Mutations in a nanobody against a bacterial EthD family reductase

The starting design was a nanobody (VHH) modelled against a helix on the surface of its target, a bacterial EthD family reductase.

Target sequence: MYKVIFMLKFRKDITPDYARKEWLGSHGALALTIPGLRRYVQNHWMAPAEGHEQVYDGSLELFFDSEEAFKTSFASPEGTAMLKDDLRLFDRSMTPAYVGGVVEEHVMLEGNIHAGTKEVYV

Starting nanobody: EVQLVESGGGLVQPGGSLRLSCAASGGTSSDILMGWFRQAPGKEREFVAAIILSIGGPAYADSVKGRFTISADNSKNTAYLQMNSLKPEDTAVYYCAKRTRDGNDDWGQGTLVTVSS

Structure prediction before any mutation:
């Protein structure tokens, strides 16, 4: 398994509500078409605590079978279209191509979430 | 086991319209995306349109924007592709595809669309 994490900043010339709707909607649909994608998680962040500046608006987690699968996927026609659509929503000066690949994932506590739908901060 | 059944293909003149349907039998709540891909003779399969079933938010290939519309009826587990202003370059076998929350892809057998004078 190969996991990639991105930090995302919305463009300043669009509203956050519009950006979140489009990210979840049409951009999400486009992202879900890329080959070899095993899991796709959008983390839409809450407003920061009072007195703190929000640097990023969210994060993104992508899962592939391998680094080679990730590279092949992003080089595909679908991957290119997804990356082109980033320019509609995200400030690319704040958002690198990706933050990094995950070498190891350690689940230190599995947990049990039964009290309905909960948002989990990452 | 999920089965995707496409219908609505056929022969149409340039500028005409067709409506494709894709019904998913045995679909589950884990279904997240339905979409359409097409493959013309001698070419690789290409993305046409997709929609997230729970929220909408359709996406389109640049070549079909403004001419094609994807929609879904979640109660029938069915996606539709309305194709207007058809061109000869739209001639292809159109495949319905579905992706589950687990990342599994299911494909239909395809329906032929021919746009020709």
């Amino acid at each position: 398994m190969y996991k990639v994490i991105f930090m995302l900043k919305f463009r300043k010339d669009i509203t956050p509500d519009y950006a979140r709707k489009e990210w979840l909607g049409s951009h999400g649909a486009l992202a879900l078409t890329i080959p070899g994608l095993r899991r796709y998680v959008q983390n839409h962040w809450m407003a920061p605590a009072e007195g703190h500046e929000q640097v990023y608006d969210g994060s993104l987690e992508l899962f592939f079978d391998s680094e080679e699968a990730f590279k092949t996927s992003f080089a595909s026609p679908e991957g290119t279209a997804m990356l082109k659509d980033d320019l509609r929503l995200f400030d690319r000066s704040m958002t690198p191509a990706y933050v990094g690949g995950v070498v190891e994932e350690h689940v230190m506590l599995e947990g049990n979430i039964h009290a309905g739908t909960k948002e989990v901060y990452v | 086991e999920v089965q995707l059944v496409e219908s609505g293909g056929g022969l149409v003149q340039p500028g005409g319209s067709l409506r494709l349907s894709c019904a998913a039998s045995g679909g589950t709540s884990s279904d997240i995306l339905m979409g359409w891909f097409r493959q013309a003779p001698g070419k690789e399969r290409e993305f046409v349109a997709a929609i997230i079933l729970s929220i909408g938010g359709p996406a389109y290939a640049d070549s079909v924007k403004g001419r094609f519309t994807i929609s879904a009826d979640n109660s029938k587990n069915t996606a539709y592709l309305q194709m207007n202003s058809l061109k000869p370059e739209d001639t292809a076998v159109y495949y319905c595809a579905k992706r589950t929350r687990d990342g599994n892809d299911d494909w239909g057998q395809g329906t032929l669309v021919t746009v020709s004078s």

All structures and outcomes here were computed, so statements about binding reflect the predicted quality of the interface, with no experiment behind them. Residues are numbered sequentially along each chain, not by an antibody scheme.

The nanobody covered the helix with nonpolar side chains. Ile32 and Leu33 of CDR1 and Ile52 of CDR2 gathered around target Leu32, and the latter two also met target Ala29. Binder Ala59 rested on target Ala29 and Leu30, binder Ile55 on target Leu24, and framework Phe47 on target Leu30 and Thr33. Among the polar links, binder Gly57 shared a backbone hydrogen bond with target Ser26, Arg99 of CDR3 bonded to the backbone of target Leu32, and framework Asp62 formed a salt bridge with target Lys84. Each mutant was compared with the parent, meaning the best design up to that point.

1. D105Y, in CDR3, was predicted to stabilize the complex. Asp105 had made no lasting contact, whereas the tyrosine hydrogen-bonded to the backbone of target Leu32. Elsewhere, binder Phe47 gained target Glu78, and binder Gly57 lost its bond to target Ser26. The longer side chain probably helped by reaching a helix that aspartate could not. This mutant became the parent.

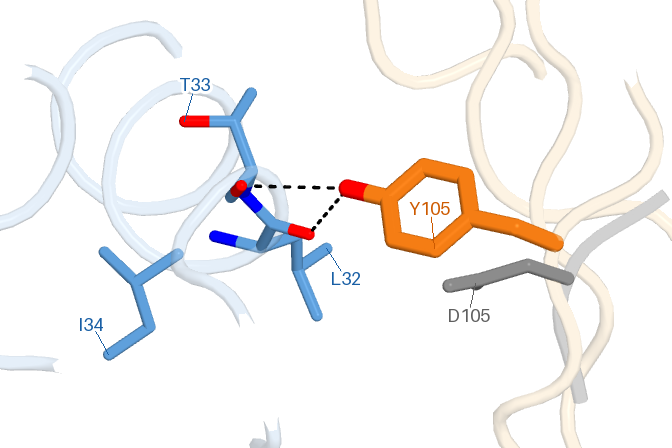
D105Y beside target Leu32, Thr33 and Ile34, with the old side chain gray, the new one orange and the target's residues blue. In every panel, a dashed line is a polar contact in that particular model; the text counts only contacts that most of the models share.

2. N104D, in CDR3, scored level with the parent and was not kept. Neither asparagine nor aspartate engaged the target steadily, so the added negative charge apparently had little to attract or repel.

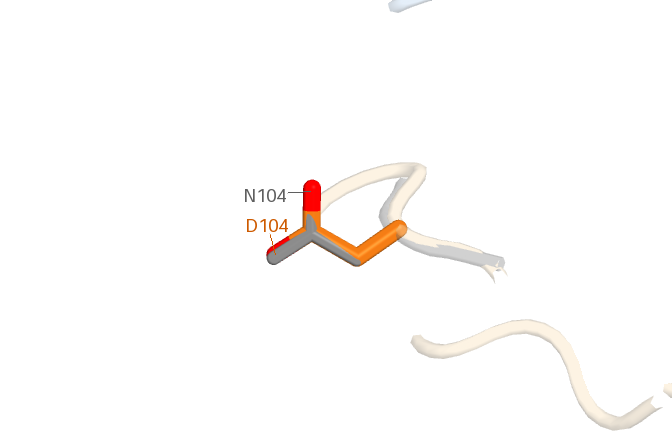
N104D, with no target residue near enough to be drawn.

3. For S30R, in CDR1, the predicted effect was neutral. Serine had no stable partner on the target, and the much longer, positive arginine found none either. The parent stayed as it was.

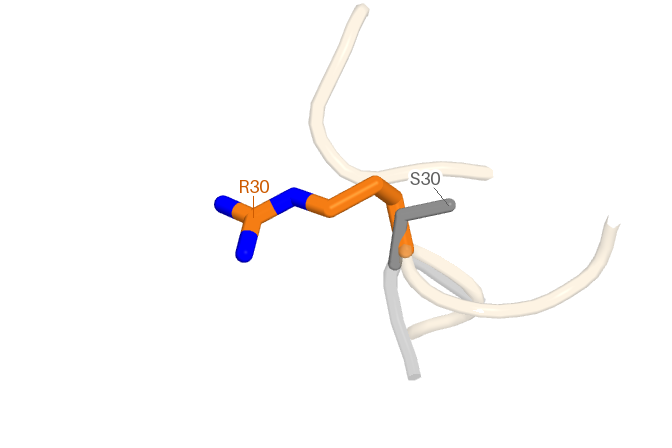
S30R, with no target residue within drawing range.

4. G57H, in CDR2, made the nanobody far less likely to bind, by the model. Gly57 had just grazed target Gly25, Ser26 and Ala29, and with histidine the nanobody could not be placed reliably. Glycine has no side chain, so a ring here may have crowded the helix, although there were no dependable contacts to confirm this.

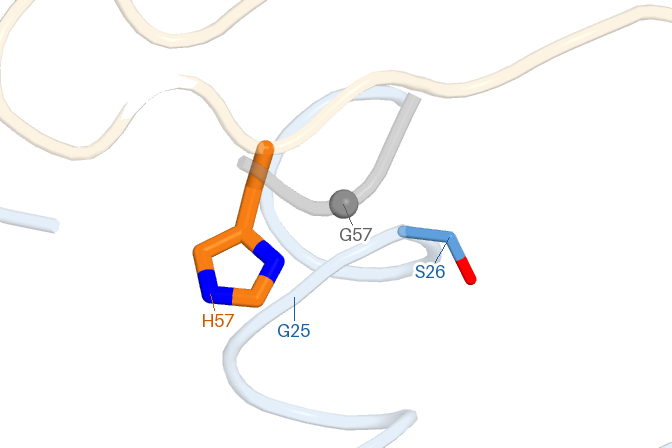
G57H next to target Gly25 and Ser26.

5. G103A, in CDR3, was expected to leave affinity about the same. The glycine had brushed target Leu37, while the alanine lay against target Arg38. This small new contact brought no evident advantage, and the mutation was not carried forward.

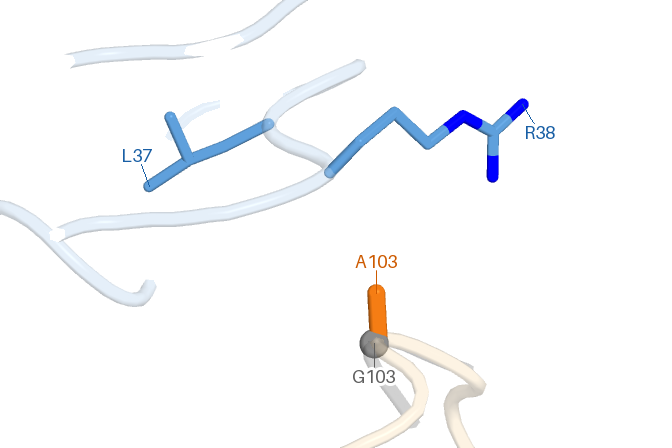
G103A with target Leu37 and Arg38.

6. G57R was predicted to destabilize the complex severely. As with histidine, the glycine's light contact with the helix gave way to an uncertain binding arrangement. Arginine is flexible where histidine is compact and ring-shaped, which suggested that the shared problem was added bulk.

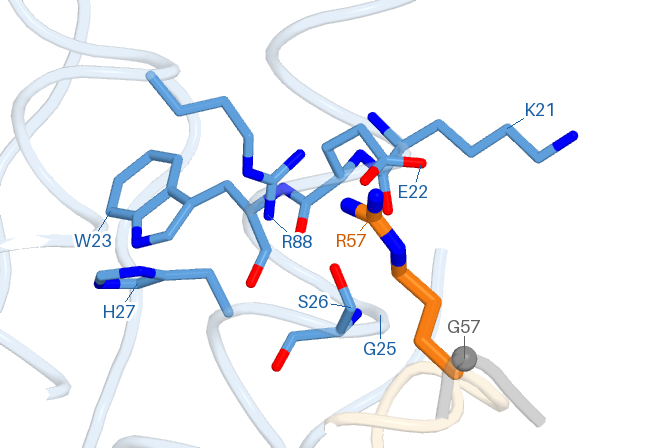
G57R laid onto the parent's pose, among target residues including Glu22, Gly25, Ser26 and Arg88.

7. Y105W scored above the parent. The tyrosine's hydrogen bond to target Leu32 was replaced by tryptophan packing against target Thr33, and the backbone of binder Pro58 gained a hydrogen bond to target Ser26. The tyrosine's bond was therefore dispensable. Both aromatic residues outranked aspartate, so the position seemed to favor a large ring that could reach the end of the helix. Trp105 was carried forward.

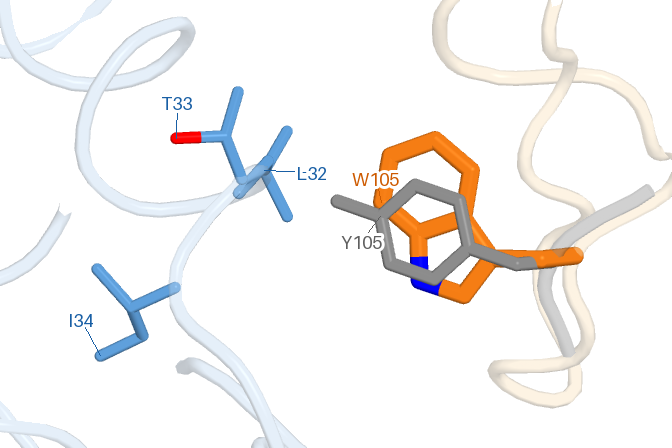
Y105W alongside target Leu32, Thr33 and Ile34.

8. G57Y was expected to reduce affinity sharply. Where glycine had only skimmed the helix, tyrosine pressed against target Lys21 and Gly25, and the bond from binder Pro58 to target Ser26 disappeared. Three chemically different large residues had now fared badly here, most likely because they kept CDR2 from lying close to the target.

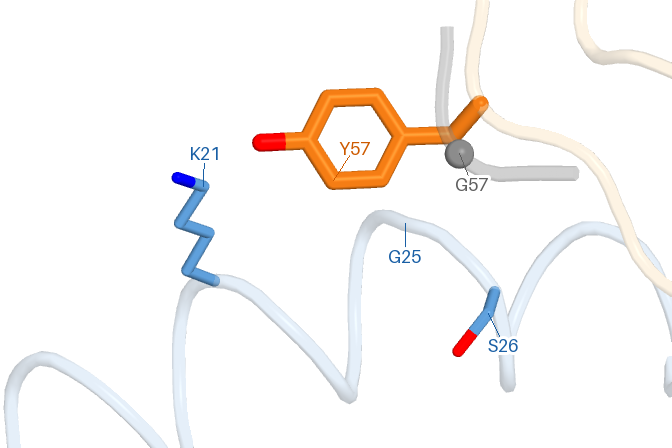
G57Y with target Lys21, Gly25 and Ser26.

9. The predicted effect of R99P, in CDR3, was strongly negative. In the parent, Arg99 hydrogen-bonded to the backbones of target Leu32 and Leu37. Proline, which cannot donate a hydrogen bond, held no steady contact. Binder Ile32 and Ile52 also came away from target Leu32, and gains such as a bond from binder Asn104 to target Arg38 did not compensate. The arginine appeared to anchor the surrounding interface, though proline may also have distorted the loop.

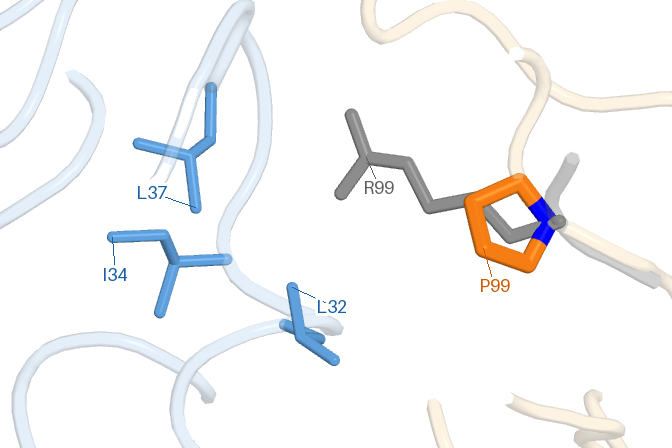
R99P near target Leu32, Ile34 and Leu37.

10. A59M, in CDR2, scored below the parent. Alanine had fitted against target Ala29 and Leu30. Methionine kept Leu30 and reached target Ser26 and Asp85 but gave up Ala29, while binder Phe37 picked up target Thr33. A snug methyl group on the helix was apparently worth more than the wider reach of a flexible chain.

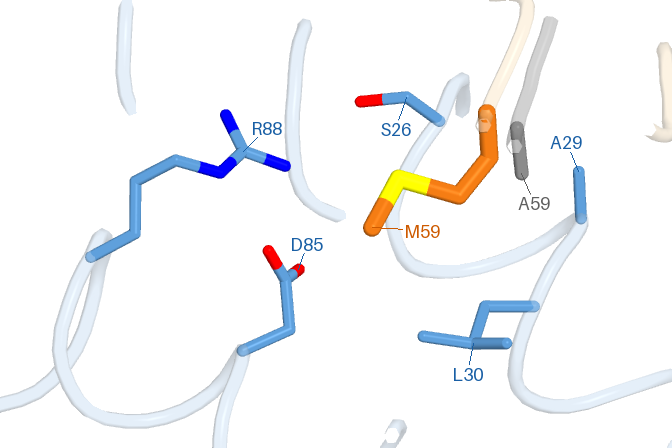
A59M among target Ser26, Ala29, Leu30, Asp85 and Arg88.

11. With L33H, in CDR1, the nanobody was less likely to bind, by the model. Histidine retained leucine's contacts with target Ala29 and Leu32 and added a hydrogen bond to the Ala29 backbone. Other hydrogen bonds appeared elsewhere, but binder Ile32 lost target Leu32 and binder Ile52 lost target Gly28. A polar ring probably suited this nonpolar patch less well than leucine, despite the extra bonds.

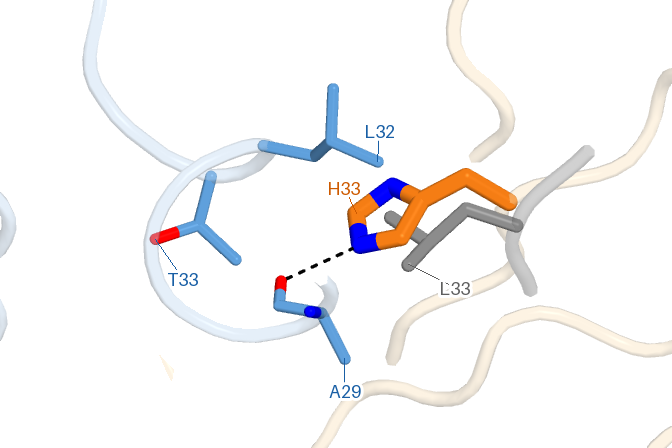
L33H against target Ala29, Leu32 and Thr33.

12. L33I was predicted to destabilize the complex. Isoleucine touched the same target residues as leucine, Ala29 and Leu32, so the contacts did not explain the result. Taken with the histidine mutant, it suggested that leucine's particular shape mattered as well as its hydrophobicity.

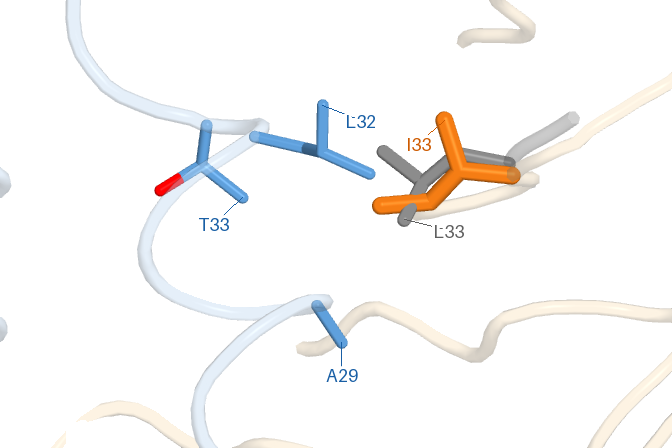
L33I against target Ala29, Leu32 and Thr33.

13. P58A, in CDR2, was expected to enhance affinity. The proline's backbone had hydrogen-bonded to target Ser26, whereas alanine made only glancing contact with target Ser26 and Ala29. That change did not account for the gain. Possibly, removing proline's rigid ring let the loop settle with less strain. The mutant, carrying Ala58 and Trp105, became the parent.

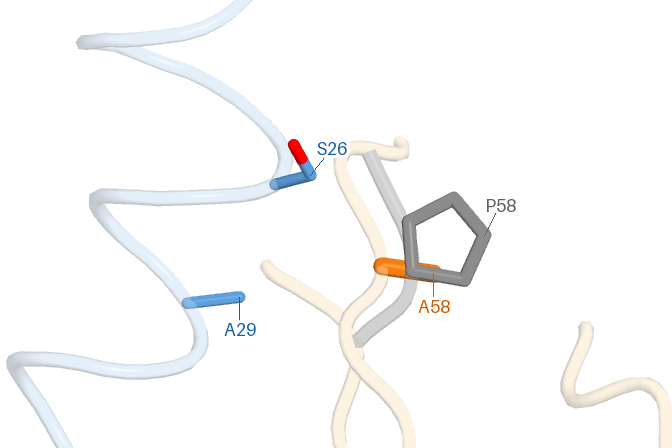
P58A beside target Ser26 and Ala29.

14. I32R, in CDR1, had a negative predicted effect. Isoleucine had leaned on target Leu32, and arginine found no lasting partner. Binder Phe47, Ile52 and Arg101 also lost contact with target Leu30, Gly28 and Tyr121, respectively, although binder Arg99 added a bond to the backbone of target Ile34. Removing one member of the hydrophobic cluster seemed to loosen the packing more widely.

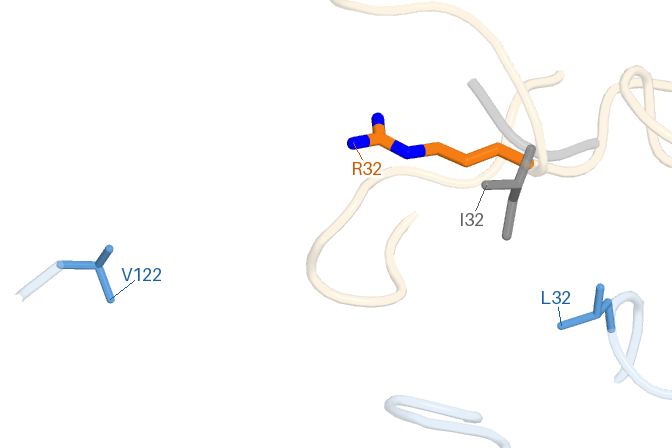
I32R with target Leu32 and Val122.

15. I32D also scored below the parent. Aspartate lost the contact with target Leu32 and produced the same changes elsewhere as arginine. Since opposite charges behaved alike, the likely cause was the loss of isoleucine's nonpolar surface.

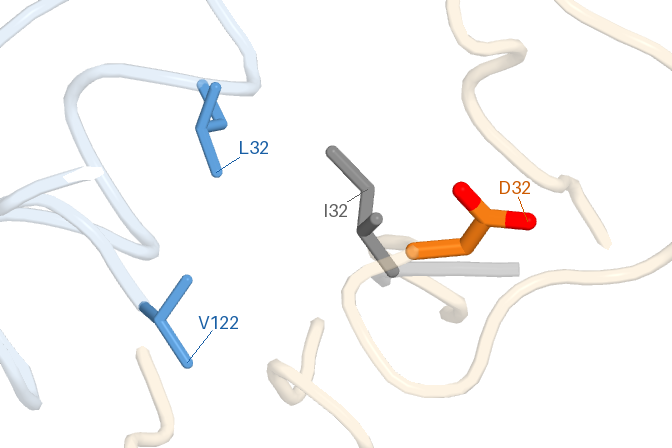
I32D with target Leu32 and Val122.

16. R101S, in CDR3, was expected to reduce affinity. Arg101 had lain against target Tyr121, near the C-terminus, while serine made no stable contact. Binder Phe47 lost target Leu30, and binder Arg99 gained packing with target Leu37. Arginine's long chain and flat charged tip pair well with aromatic rings, and serine was presumably too short to substitute.

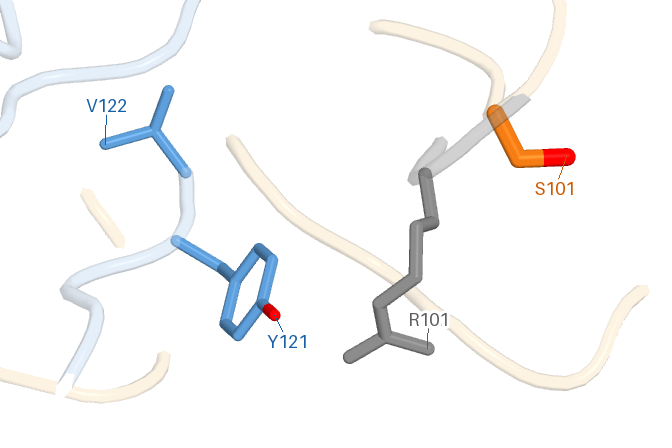
R101S near target Tyr121 and Val122.

17. R99Y left the nanobody far less likely to bind, by the model. The parent's arginine had bonded to the backbones of target Leu32 and Leu37, but the mutant gave no trustworthy placement from which to read contacts. With both proline and tyrosine so costly, the position probably needed arginine's reach and its several hydrogen-bond donors.

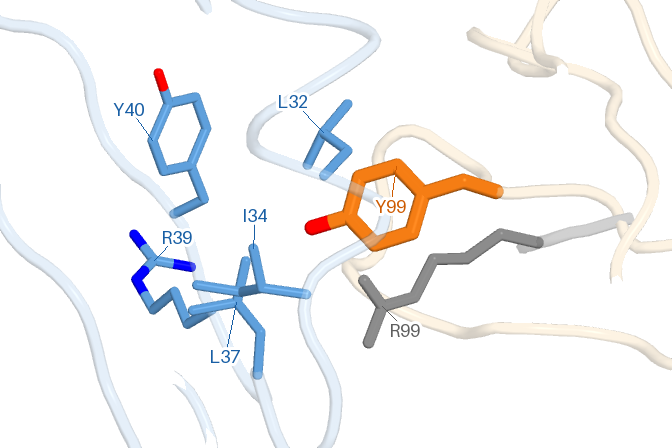
R99Y with target Leu32, Ile34, Leu37, Arg39 and Tyr40.

The best design was mutant 13, which differed from the start by P58A and D105W, the latter reached by way of tyrosine. It scored far above the starting nanobody, and its interface was predicted with confidence.

Final nanobody: EVQLVESGGGLVQPGGSLRLSCAASGGTSSDILMGWFRQAPGKEREFVAAIILSIGGAAYADSVKGRFTISADNSKNTAYLQMNSLKPEDTAVYYCAKRTRDGNWDWGQGTLVTVSS

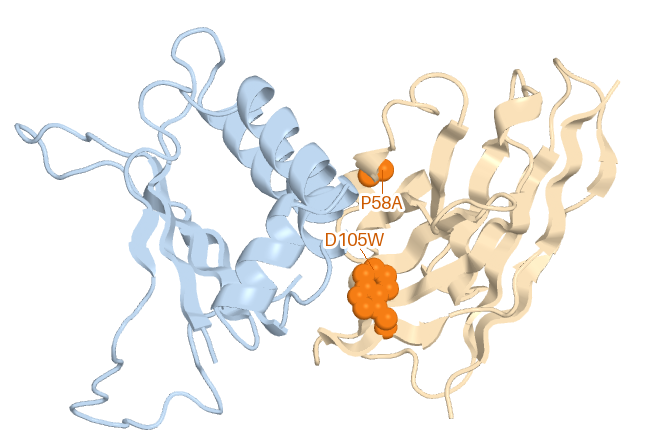
The whole final complex, with the target pale blue, the nanobody pale orange and the side chains of Ala58 and Trp105 as orange spheres.

For this target, the predictions favored nonpolar cover over the helix face formed by Ala29, Leu30, Leu32 and Thr33. Binder Ile32, Leu33, Phe47, Ile52 and Ala59 supplied it, with leucine preferred at 33 and a small side chain at 59. In CDR2 they favored glycine at 57 and alanine over proline at 58. In CDR3 they favored arginine at 99 to bond to the target's backbone, arginine at 101 to meet target Tyr121, and a large aromatic at 105, where tryptophan was the best tried. The salt bridge from binder Asp62 to target Lys84 remained in the final design but was never tested.

The changes most disfavored were bulk at binder position 57 and replacement of Arg99, followed by charge at 32, a different shape at 33, a longer chain at 59 and a short one at 101. Added contacts or hydrogen bonds did not improve predicted binding when they came at the expense of the close fit against the helix.